The target is a type II TA system antitoxin MqsA family protein from Pseudomonas.

Target sequence: MSSVEKCPCCGAKEAWTKFSEETQEFGPTSSHFSVDDLSGGRCLKCGEELFSPESNKKIVTAINDANRKKNADFVKNVRKNKIGITQGEAVKYLSGGGHNAFSRYENAEVSIPKPLLILMHVLDKEPHLYEEIKKMRVRA

Starting minibinder sequence: QEKKFFLTKESSIRLMEKFIKKAKEPDAEKARKLIEKIKKMDDLEFYKFQEKHSFQSFLHKIIKVLN

Backbone model:
């Protein structure tokens, strides 16, 4: 008689199945993305799923990557099409940092700091505020 | 030794709701607060959150009570 695991969620015997090499879809309805090669267990009785630790790490990485890419595309659109400024001007008046900082954000090489991302969301809605920001002449 | 249980956000909430019906008040209140905390998380926050030892420890307690 083989050892049969109980479902950890509902306790049903002989209902716990393992899966591997599964693809699942993540993200909001407007921006779904897939994660491949997922493994874990699923209950035939209650339908609850568990992911392996390796799969949970894959999911975290994939969501993090998807968010970084989405934010990169967003800030590029605001800079280029809503405000109409160069990456150099965006560094000078918005982000600070090295001369290539905004290029790295827009290429999804690094995560955009939350304060900058919030500022870009404000400028997306109110692009004329960029001129007010320039007038402030904020120096670090 | 102890397996970690990595659930979806929805599965975690459903499990805790079942636990609340059976649990004594200190644990039931902890579960209610945790549900409210989890509902405010996006997916990235949740998948990272459930890796924490404190969450896994409580989840094991919940599973033991329900089974």
């Amino acid at each position: 008689m083989s050892s049969v695991e109980k479902c950890p969620c509902c306790g049903a015997k002989e209902a716990w199945t393992k899966f591997s090499e599964e693809t699942q879809e993540f993200g909001p309805t407007s921006s779904h993305f897939s994660v491949d090669d997922l493994s874990g267990g699923r209950c035939l009785k209650c339908g609850e799923e568990l992911f392996s630790p390796e799969s949970n790490k894959k999911i975290v990485t994939a969501i993090n990557d998807a968010n970084r890419k989405k934010n990169a595309d967003f800030v590029k659109n605001v800079r280029k099409n809503k405000i109409g400024i160069t990456q150099g001007e965006a560094v000078k008046y918005l982000s600070g940092g090295g001369h290539n900082a905004f290029s790295r954000y827009e290429n999804a090489e690094v995560s955009i700091p939350k304060p900058l991302l919030i500022l870009m969301h404000v400028l997306d809605k109110e692009p004329h505020l960029y001129e007010e920001i320039k007038k402030m002449r904020v120096r670090a | 030794q102890e397996k970690k249980f990595f659930l979806t956000k929805e599965s975690s909430i459903r499990l805790m709701e079942k636990f609340i019906k059976k649990a004594k008040e200190p644990d039931a209140e902890k579960a209610r607060k945790l549900i409210e905390k989890i509902k405010k998380m996006d997916d990235l926050e949740f998948y990272k959150f459930q890796e924490k030892h404190s969450f896994q420890s409580f989840l094991h307690k919940i599973i033991k009570v329900l089974n």

Every complex described here is a computed model, and every binding outcome is a prediction rather than a measurement.

The variant containing p.Gln50Tyr is predicted to bind the target much more loosely than the starting design, which remains the parent, the design on which new mutations are made. Binder Gln50 sits in helix 3 and hydrogen-bonds to Asn56 on a target helix. The variant has no reliable pose, so we cannot say what the tyrosine touches, but a rigid ring probably cannot place its hydroxyl where the flexible amide sits.

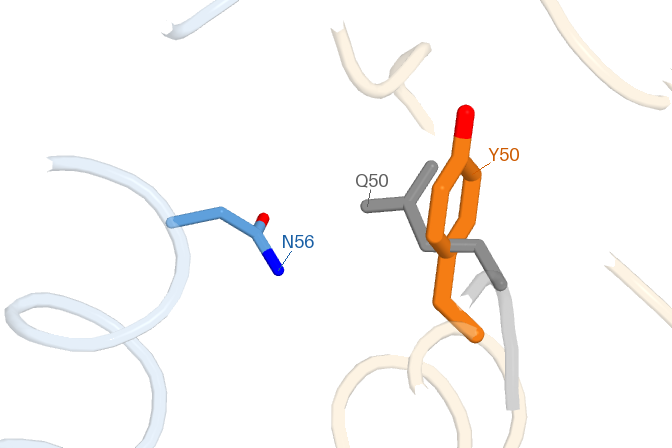
The p.Gln50Tyr site beside target Asn56, with the old side chain in gray, the new one in orange and the target in blue. Throughout, dashed lines are the polar contacts of just the one model drawn; only those that persist from model to model count as bonds in the text.

The mutation p.Phe6Leu is predicted to render the binder less potent at binding the target. In the parent, Phe6 lies in the N-terminal loop, makes a backbone-to-backbone hydrogen bond with target Phe51, and rests against target Phe51, Ser52, Pro53 and Asn56. The variant cannot be placed with confidence. Leucine is still hydrophobic, so the loss suggests that the size or flatness of the ring matters. Phe6 stays.

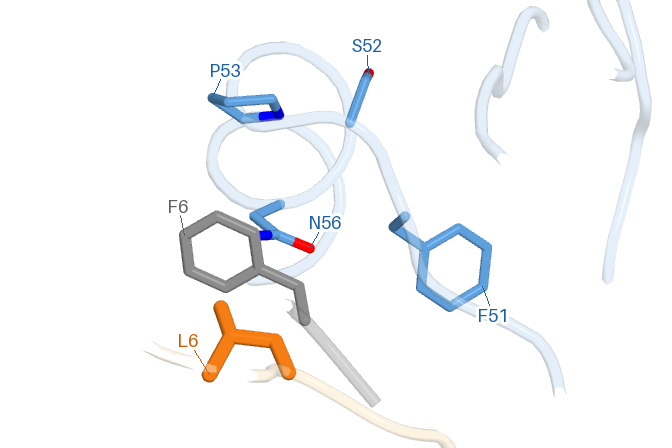
The p.Phe6Leu site with target Phe51, Ser52, Pro53 and Asn56.

With p.Lys48Arg, the modelled complex seems more loosely bound, and the parent is kept. Binder Lys48, in helix 3, leans on target Val60, presumably through its methylene groups. Arginine preserves the charge, but its broad guanidinium group may sit less comfortably beside a small hydrophobic residue. There is no dependable pose to check that against.

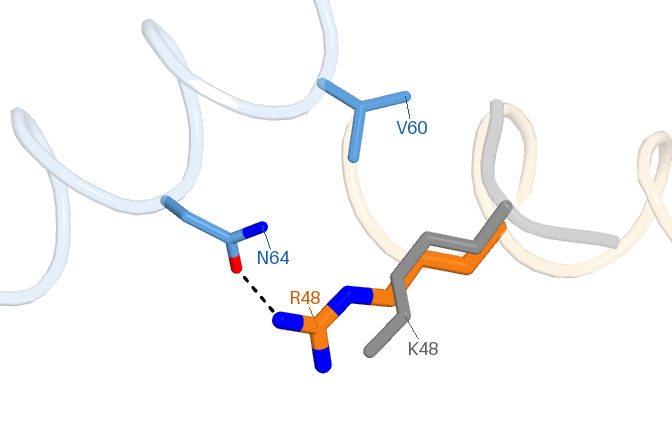
The p.Lys48Arg site with target Val60 and Asn64.

Carrying p.Phe6Lys, the binder forms a predicted interaction that is far weaker than the parent's, so the mutation is dropped. The ring lying across target Phe51, Ser52 and Pro53 gives way to a flexible, charged chain, and the binding mode becomes uncertain. Lysine costs more than leucine does here, as we might expect if both shape and hydrophobicity count.

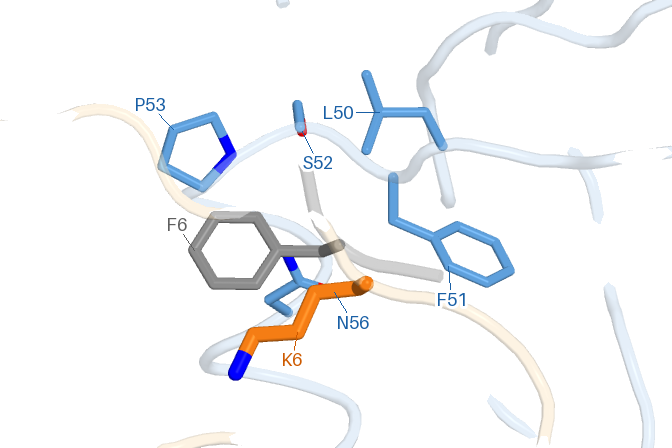
The p.Phe6Lys site with target Leu50, Phe51, Ser52, Pro53 and Asn56.

Carrying p.Phe5Gln and p.Phe6Thr, the computed complex appears much less stable than the parent's. Binder Phe5 normally covers target Pro8 and Leu50, next to the patch held by binder Phe6. Making both residues smaller and polar probably strips the loop of much of its nonpolar contact, though no trustworthy pose emerges and the effects cannot be separated. Neither mutation is kept.

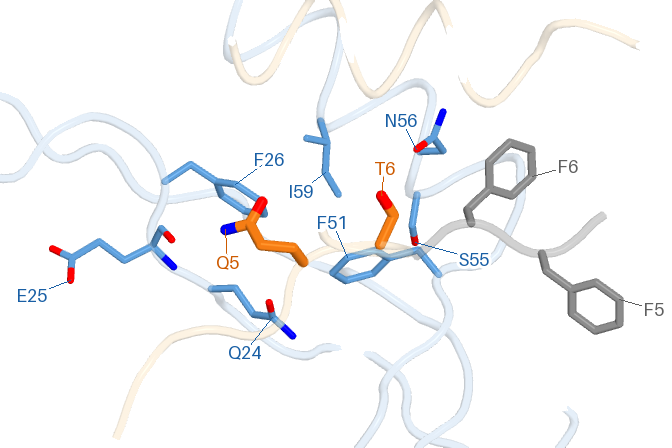
The p.Phe5Gln and p.Phe6Thr variant laid onto the parent's pose, with target residues including Phe26, Phe51, Asn56 and Ile59.

The p.Leu44Met mutant is expected to bind the target less avidly than the parent, and is set aside. From helix 3, binder Leu44 meets Val60, Ile63 and Asn64 on the target helix. The methionine's contacts are uncertain. It is similarly nonpolar, but longer and more flexible, and may fit this surface less snugly than branched leucine.

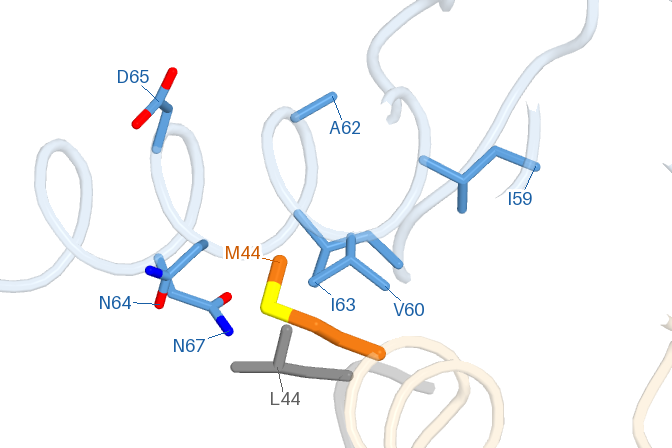
The p.Leu44Met variant laid onto the parent's pose, with target residues including Val60, Ile63 and Asn64.

The sequence containing p.Leu7Trp and p.Lys48Trp is predicted to bind more loosely, leaving the parent unchanged. Binder Leu7, in the N-terminal loop, touches Leu50 on a target strand, while binder Lys48 lies against target Val60. Both partners are hydrophobic, yet larger hydrophobic side chains bring no gain. An indole may be too bulky at either site, but without a credible pose or the single mutants we cannot tell which.

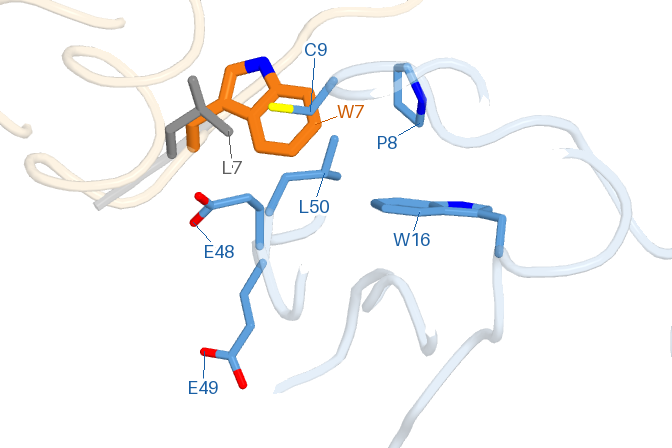
The p.Leu7Trp site with target Pro8, Cys9, Trp16, Glu48, Glu49 and Leu50.

Together, p.Arg14Lys and p.Leu66Met are predicted to make the binder far less potent at binding, and both are discarded. Arg14, in binder helix 1, forms a salt bridge with target Glu48, whereas Leu66, in binder helix 4, only grazes target Cys9. Lysine keeps the charge but has less reach and a different hydrogen-bonding geometry. That could weaken the bridge, although the variant's placement is unresolved and the methionine may contribute.

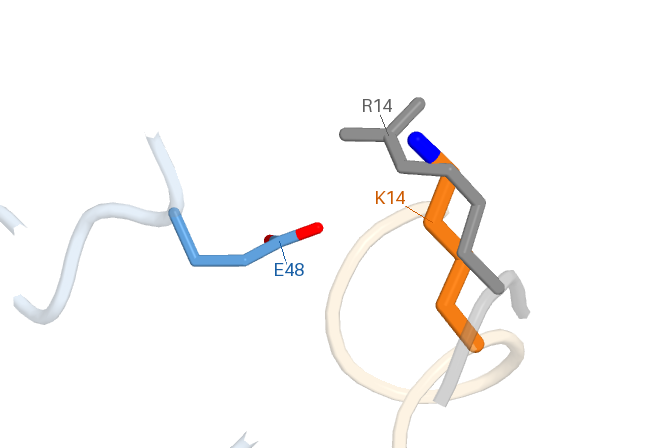
The p.Arg14Lys site with target Glu48.

With p.Glu51Met, the modelled complex seems much more loosely bound. Binder Glu51, in helix 3, hydrogen-bonds to target Asn56, as does its neighbour Gln50. Methionine has a similar length but is a poor hydrogen-bond acceptor. No convincing pose is available, but the results at both binder positions suggest that target Asn56 needs well-placed polar partners. Glu51 is retained.

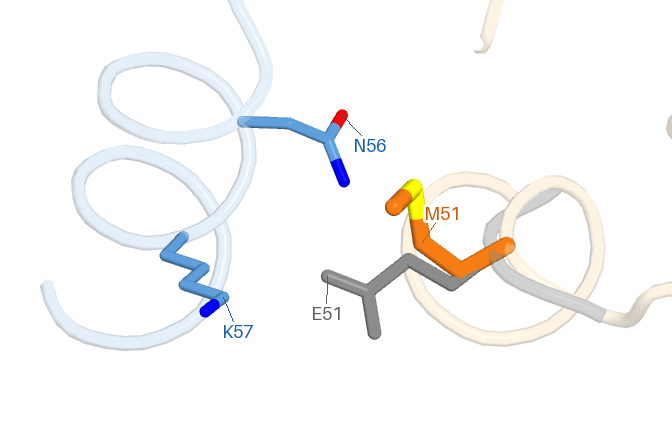
The p.Glu51Met variant laid onto the parent's pose, with target Asn56 and Lys57.

Carrying p.Leu15Phe, the binder forms an interaction whose predicted strength roughly matches the parent's. Leu15, in binder helix 1, contacts target Cys9, and the phenylalanine keeps that contact while reaching target Pro8. Meanwhile, binder Phe5 loses touch with that same proline, and binder Lys3 loses its salt bridge to target Glu5. The gain and the losses plausibly cancel, and the parent keeps its leucine.

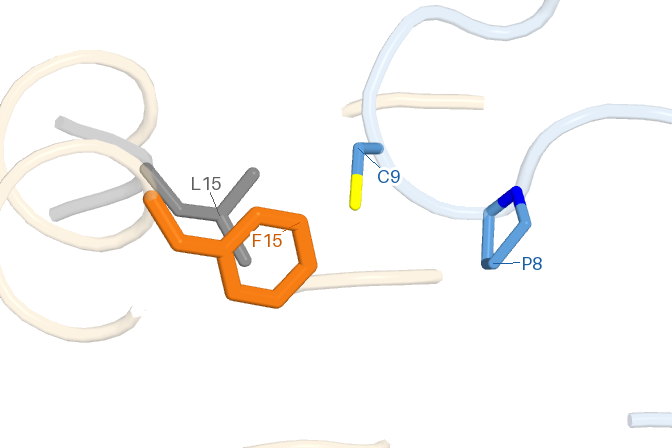
The p.Leu15Phe site with target Pro8 and Cys9.

With p.Leu7Phe and p.Ser11Arg, the computed complex appears far less stable, and the pair is not carried forward. In the parent, Leu7 contacts target Leu50, and Ser11, in helix 1, hydrogen-bonds to target Glu48. An arginine near a glutamate sounds attractive, but binder Arg14 already engages that carboxylate. Enlarging both residues may crowd the target strand, a guess that the poorly defined pose cannot confirm.

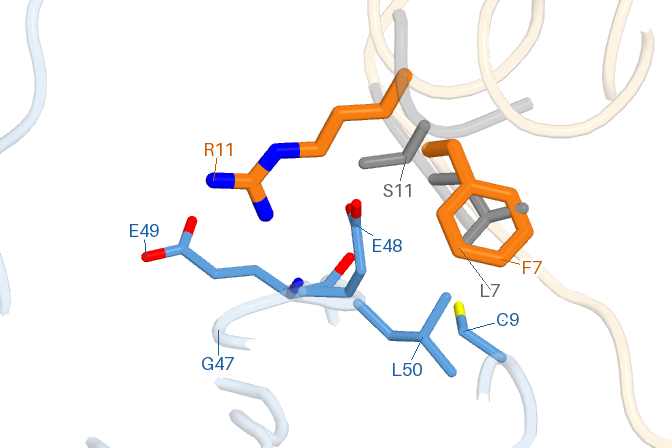
The p.Leu7Phe and p.Ser11Arg sites with target Cys9, Gly47, Glu48, Glu49 and Leu50.

The double mutant with p.Phe5Ile and p.Asn67Val is expected to bind much less avidly than the parent, which stands. Binder Phe5 lies against target Pro8 and Leu50, and Asn67, the binder's C-terminal residue, hydrogen-bonds to the backbone of target Gly11. Isoleucine lacks the aromatic face and valine lacks the amide. Either loss could matter, and the variant settles into no clear arrangement on the target.

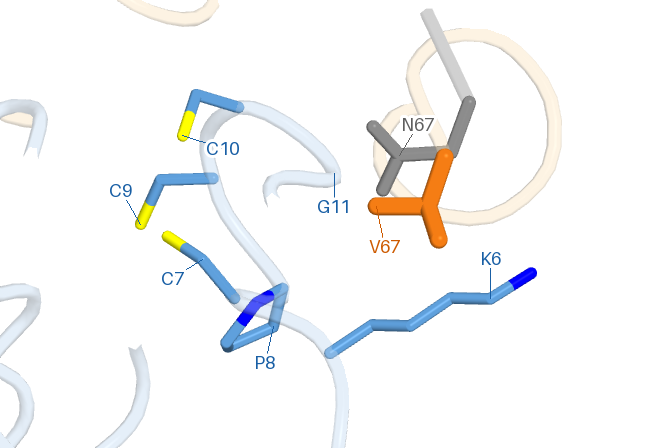
The p.Asn67Val site with the target loop from Lys6 to Gly11.

The sequence containing p.Asn67Val alone is also predicted to bind much more loosely, and is not kept. This mutation is therefore enough for a large loss, which leaves the effect of isoleucine at binder position 5 unknown. The pose is again uncertain, but valine's side chain cannot hydrogen-bond to target Gly11. The exposed backbone of this target loop probably suits a polar neighbour better.

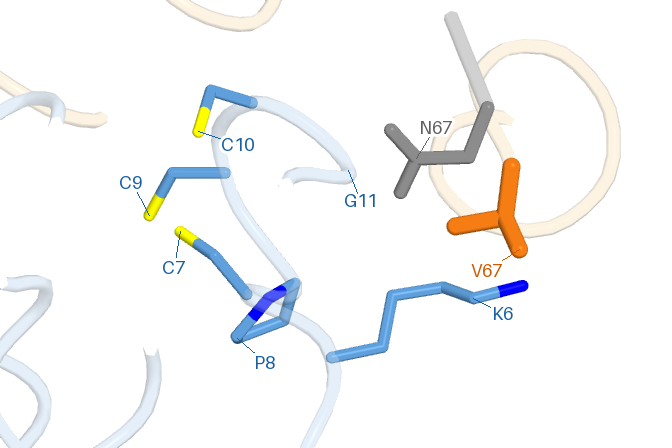
The p.Asn67Val site with target Lys6, Cys7, Pro8, Cys9, Cys10 and Gly11.

The combination of p.Phe6His and p.Glu51Gln is predicted to leave the binder far less potent at binding, so the parent carries on. Histidine offers a smaller, more polar ring to the patch around target Phe51 and Pro53. Glutamine could still hydrogen-bond to target Asn56, but is a weaker acceptor than glutamate. Both changes roughly preserve shape, so polarity or charge may matter at one or both sites, though we have no reliable contacts for this variant.

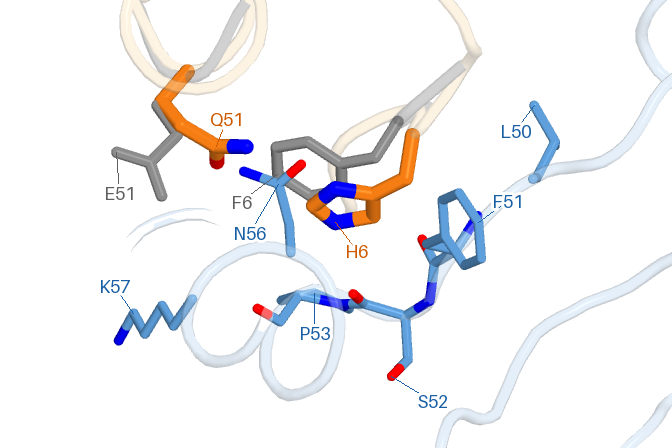
The p.Phe6His and p.Glu51Gln variant laid onto the parent's pose, with target residues including Phe51, Pro53, Asn56 and Lys57.

With p.Ser11Trp and p.Leu44Phe, the modelled complex seems much more loosely bound, and neither mutation is adopted. A large indole replaces the small hydroxyl group that bonds to target Glu48, and a rigid ring replaces the leucine against target Val60, Ile63 and Asn64. Excess bulk at either site is a reasonable explanation, but the binder's position is too uncertain to show a clash.

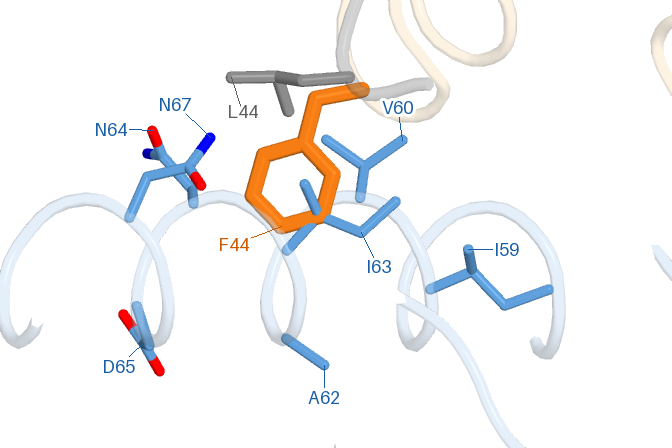
The p.Leu44Phe site, with the variant laid onto the parent's pose, near target Ile59, Val60, Ile63 and Asn64.

Carrying p.Tyr47Phe, the binder forms a predicted interaction that is stronger than the parent's, and this variant becomes the new parent. Binder Tyr47, in helix 3, nestles among target Phe26, Phe51, Ile59 and Ile63 and makes a backbone hydrogen bond with target Asn56. Phenylalanine keeps all of these, so the contacts alone do not explain the gain. The surroundings are largely nonpolar, and removing the hydroxyl may spare the cost of burying a polar group.

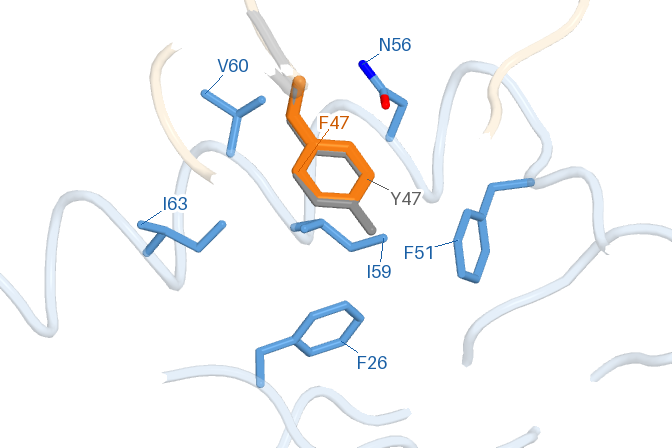
The p.Tyr47Phe site with target Phe26, Phe51, Asn56, Ile59, Val60 and Ile63.

Carrying p.Leu7Val and p.Leu15Pro, the computed complex appears far less stable than that of the Phe47 parent. The binder's Leu7 and Leu15 contact target Leu50 and Cys9, respectively. Valine may be too short to reach its partner, while proline removes a backbone NH and could distort binder helix 1. With no well-defined pose, both explanations remain open. The leucines stay.

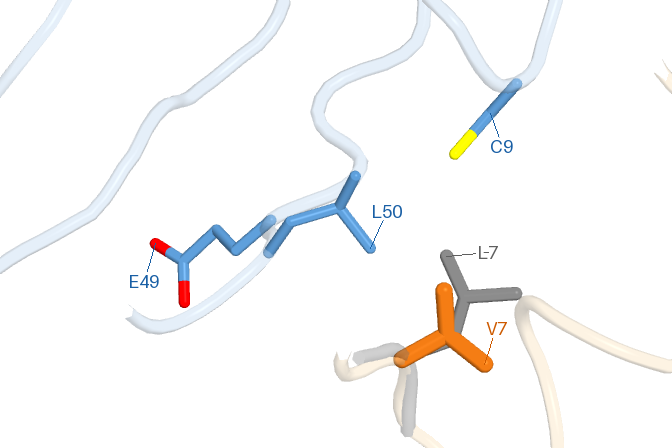
The p.Leu7Val site with target Cys9, Glu49 and Leu50.

The mutant with p.Ser11Ala and p.Ile63Phe is expected to bind much more avidly than the parent, and both mutations are carried forward with Phe47. Binder Ala11 gives up the serine's hydrogen bond and merely brushes target Glu48, so that bond is dispensable in this setting. In binder helix 4, Ile63 contacts target Pro8, whereas Phe63 spans target Pro8 and Leu50, plausibly covering more nonpolar surface between loop and strand.

Other contacts shift as well. Binder Leu66 now settles against target Cys9. Binder Asn67 trades its hydrogen bonds to the backbone of target Pro8 and Gly11 for packing and a backbone hydrogen bond with target Lys6, and binder Phe47 loses contact with target Phe51. The new ring is a tempting explanation for the gain, but neither mutation is tested alone, so the credit belongs to the pair.

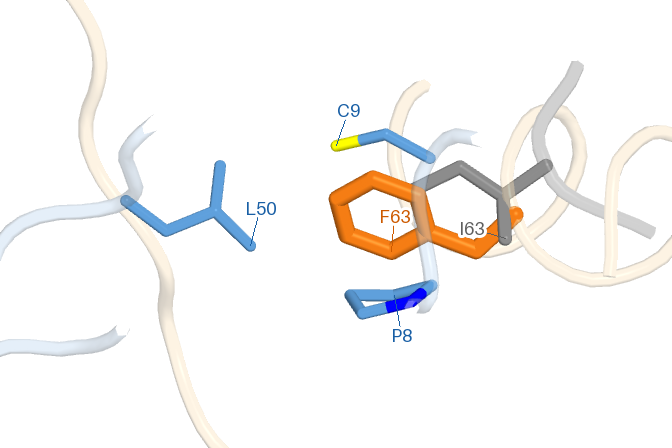
The p.Ile63Phe site with target Pro8, Cys9 and Leu50.

The sequence containing p.Phe5Leu and p.Phe6Tyr is predicted to bind much more loosely than this new parent, and is dropped. Locally, little changes: binder Leu5 still touches target Leu50 and adds target Met1, while binder Tyr6 keeps the phenylalanine's backbone hydrogen bond and packing partners. At the other end of the binder chain, however, Leu66 leaves target Cys9 and Asn67 loses its hydrogen bond with target Lys6. The mutations may disturb how the binder sits on that loop, but their own contacts do not account for so large a loss.

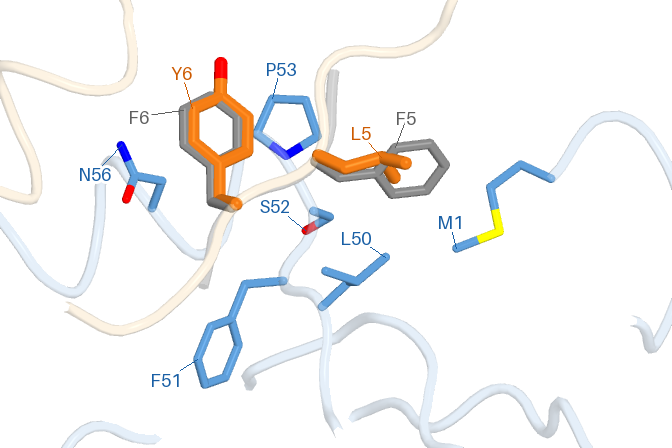
The p.Phe5Leu and p.Phe6Tyr sites with target Met1, Leu50, Phe51, Ser52, Pro53 and Asn56.

The best design overall carries p.Ser11Ala, p.Tyr47Phe and p.Ile63Phe. It is predicted to bind far more strongly than the starting design, and its interface is modelled with confidence.

Final sequence: QEKKFFLTKEASIRLMEKFIKKAKEPDAEKARKLIEKIKKMDDLEFFKFQEKHSFQSFLHKIFKVLN

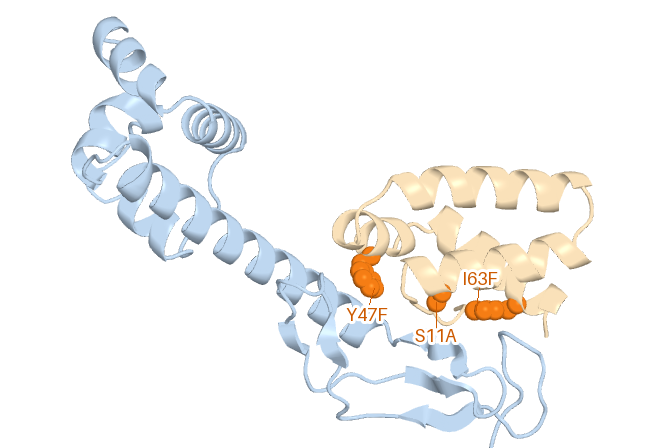
The whole final complex, with the target in pale blue, the binder in pale orange and the side chains that differ from the start as orange spheres.

Along the target helix, the predictions favor closely fitted nonpolar side chains next to a polar cluster. Binder position 47 does better with phenylalanine than tyrosine against target Ile59 and Ile63. Leucine suits binder position 44, beside target Ile63 and Asn64, and lysine suits position 48, over target Val60. Binder Gln50 and Glu51 supply hydrogen bonds to target Asn56 and are best left as they are.

Along the target strand, the models favor binder Phe6, with its backbone paired to target Phe51 and its ring on the adjoining surface. Binder Phe5 and Leu7 provide hydrophobic cover for target Leu50, and binder Arg14 pairs with target Glu48. A small alanine at binder position 11 is favored in combination with an aromatic Phe63 bridging target Pro8 and Leu50. At the target's cysteine-rich loop, binder Leu15 and Leu66 meet target Cys9, with phenylalanine tolerated at position 15, and asparagine is much preferred to valine at binder position 67.

The predictions argue against replacing binder Phe6, and against making the polar partners of target Asn56 or the binder's terminal asparagine more hydrophobic. Extra bulk at binder positions 7, 11 and 44 also looks unpromising, though that evidence comes from paired mutations. Even conservative substitutions at binder positions 44 and 48 lower predicted binding, which suggests that this surface selects for side-chain shape as well as chemical class.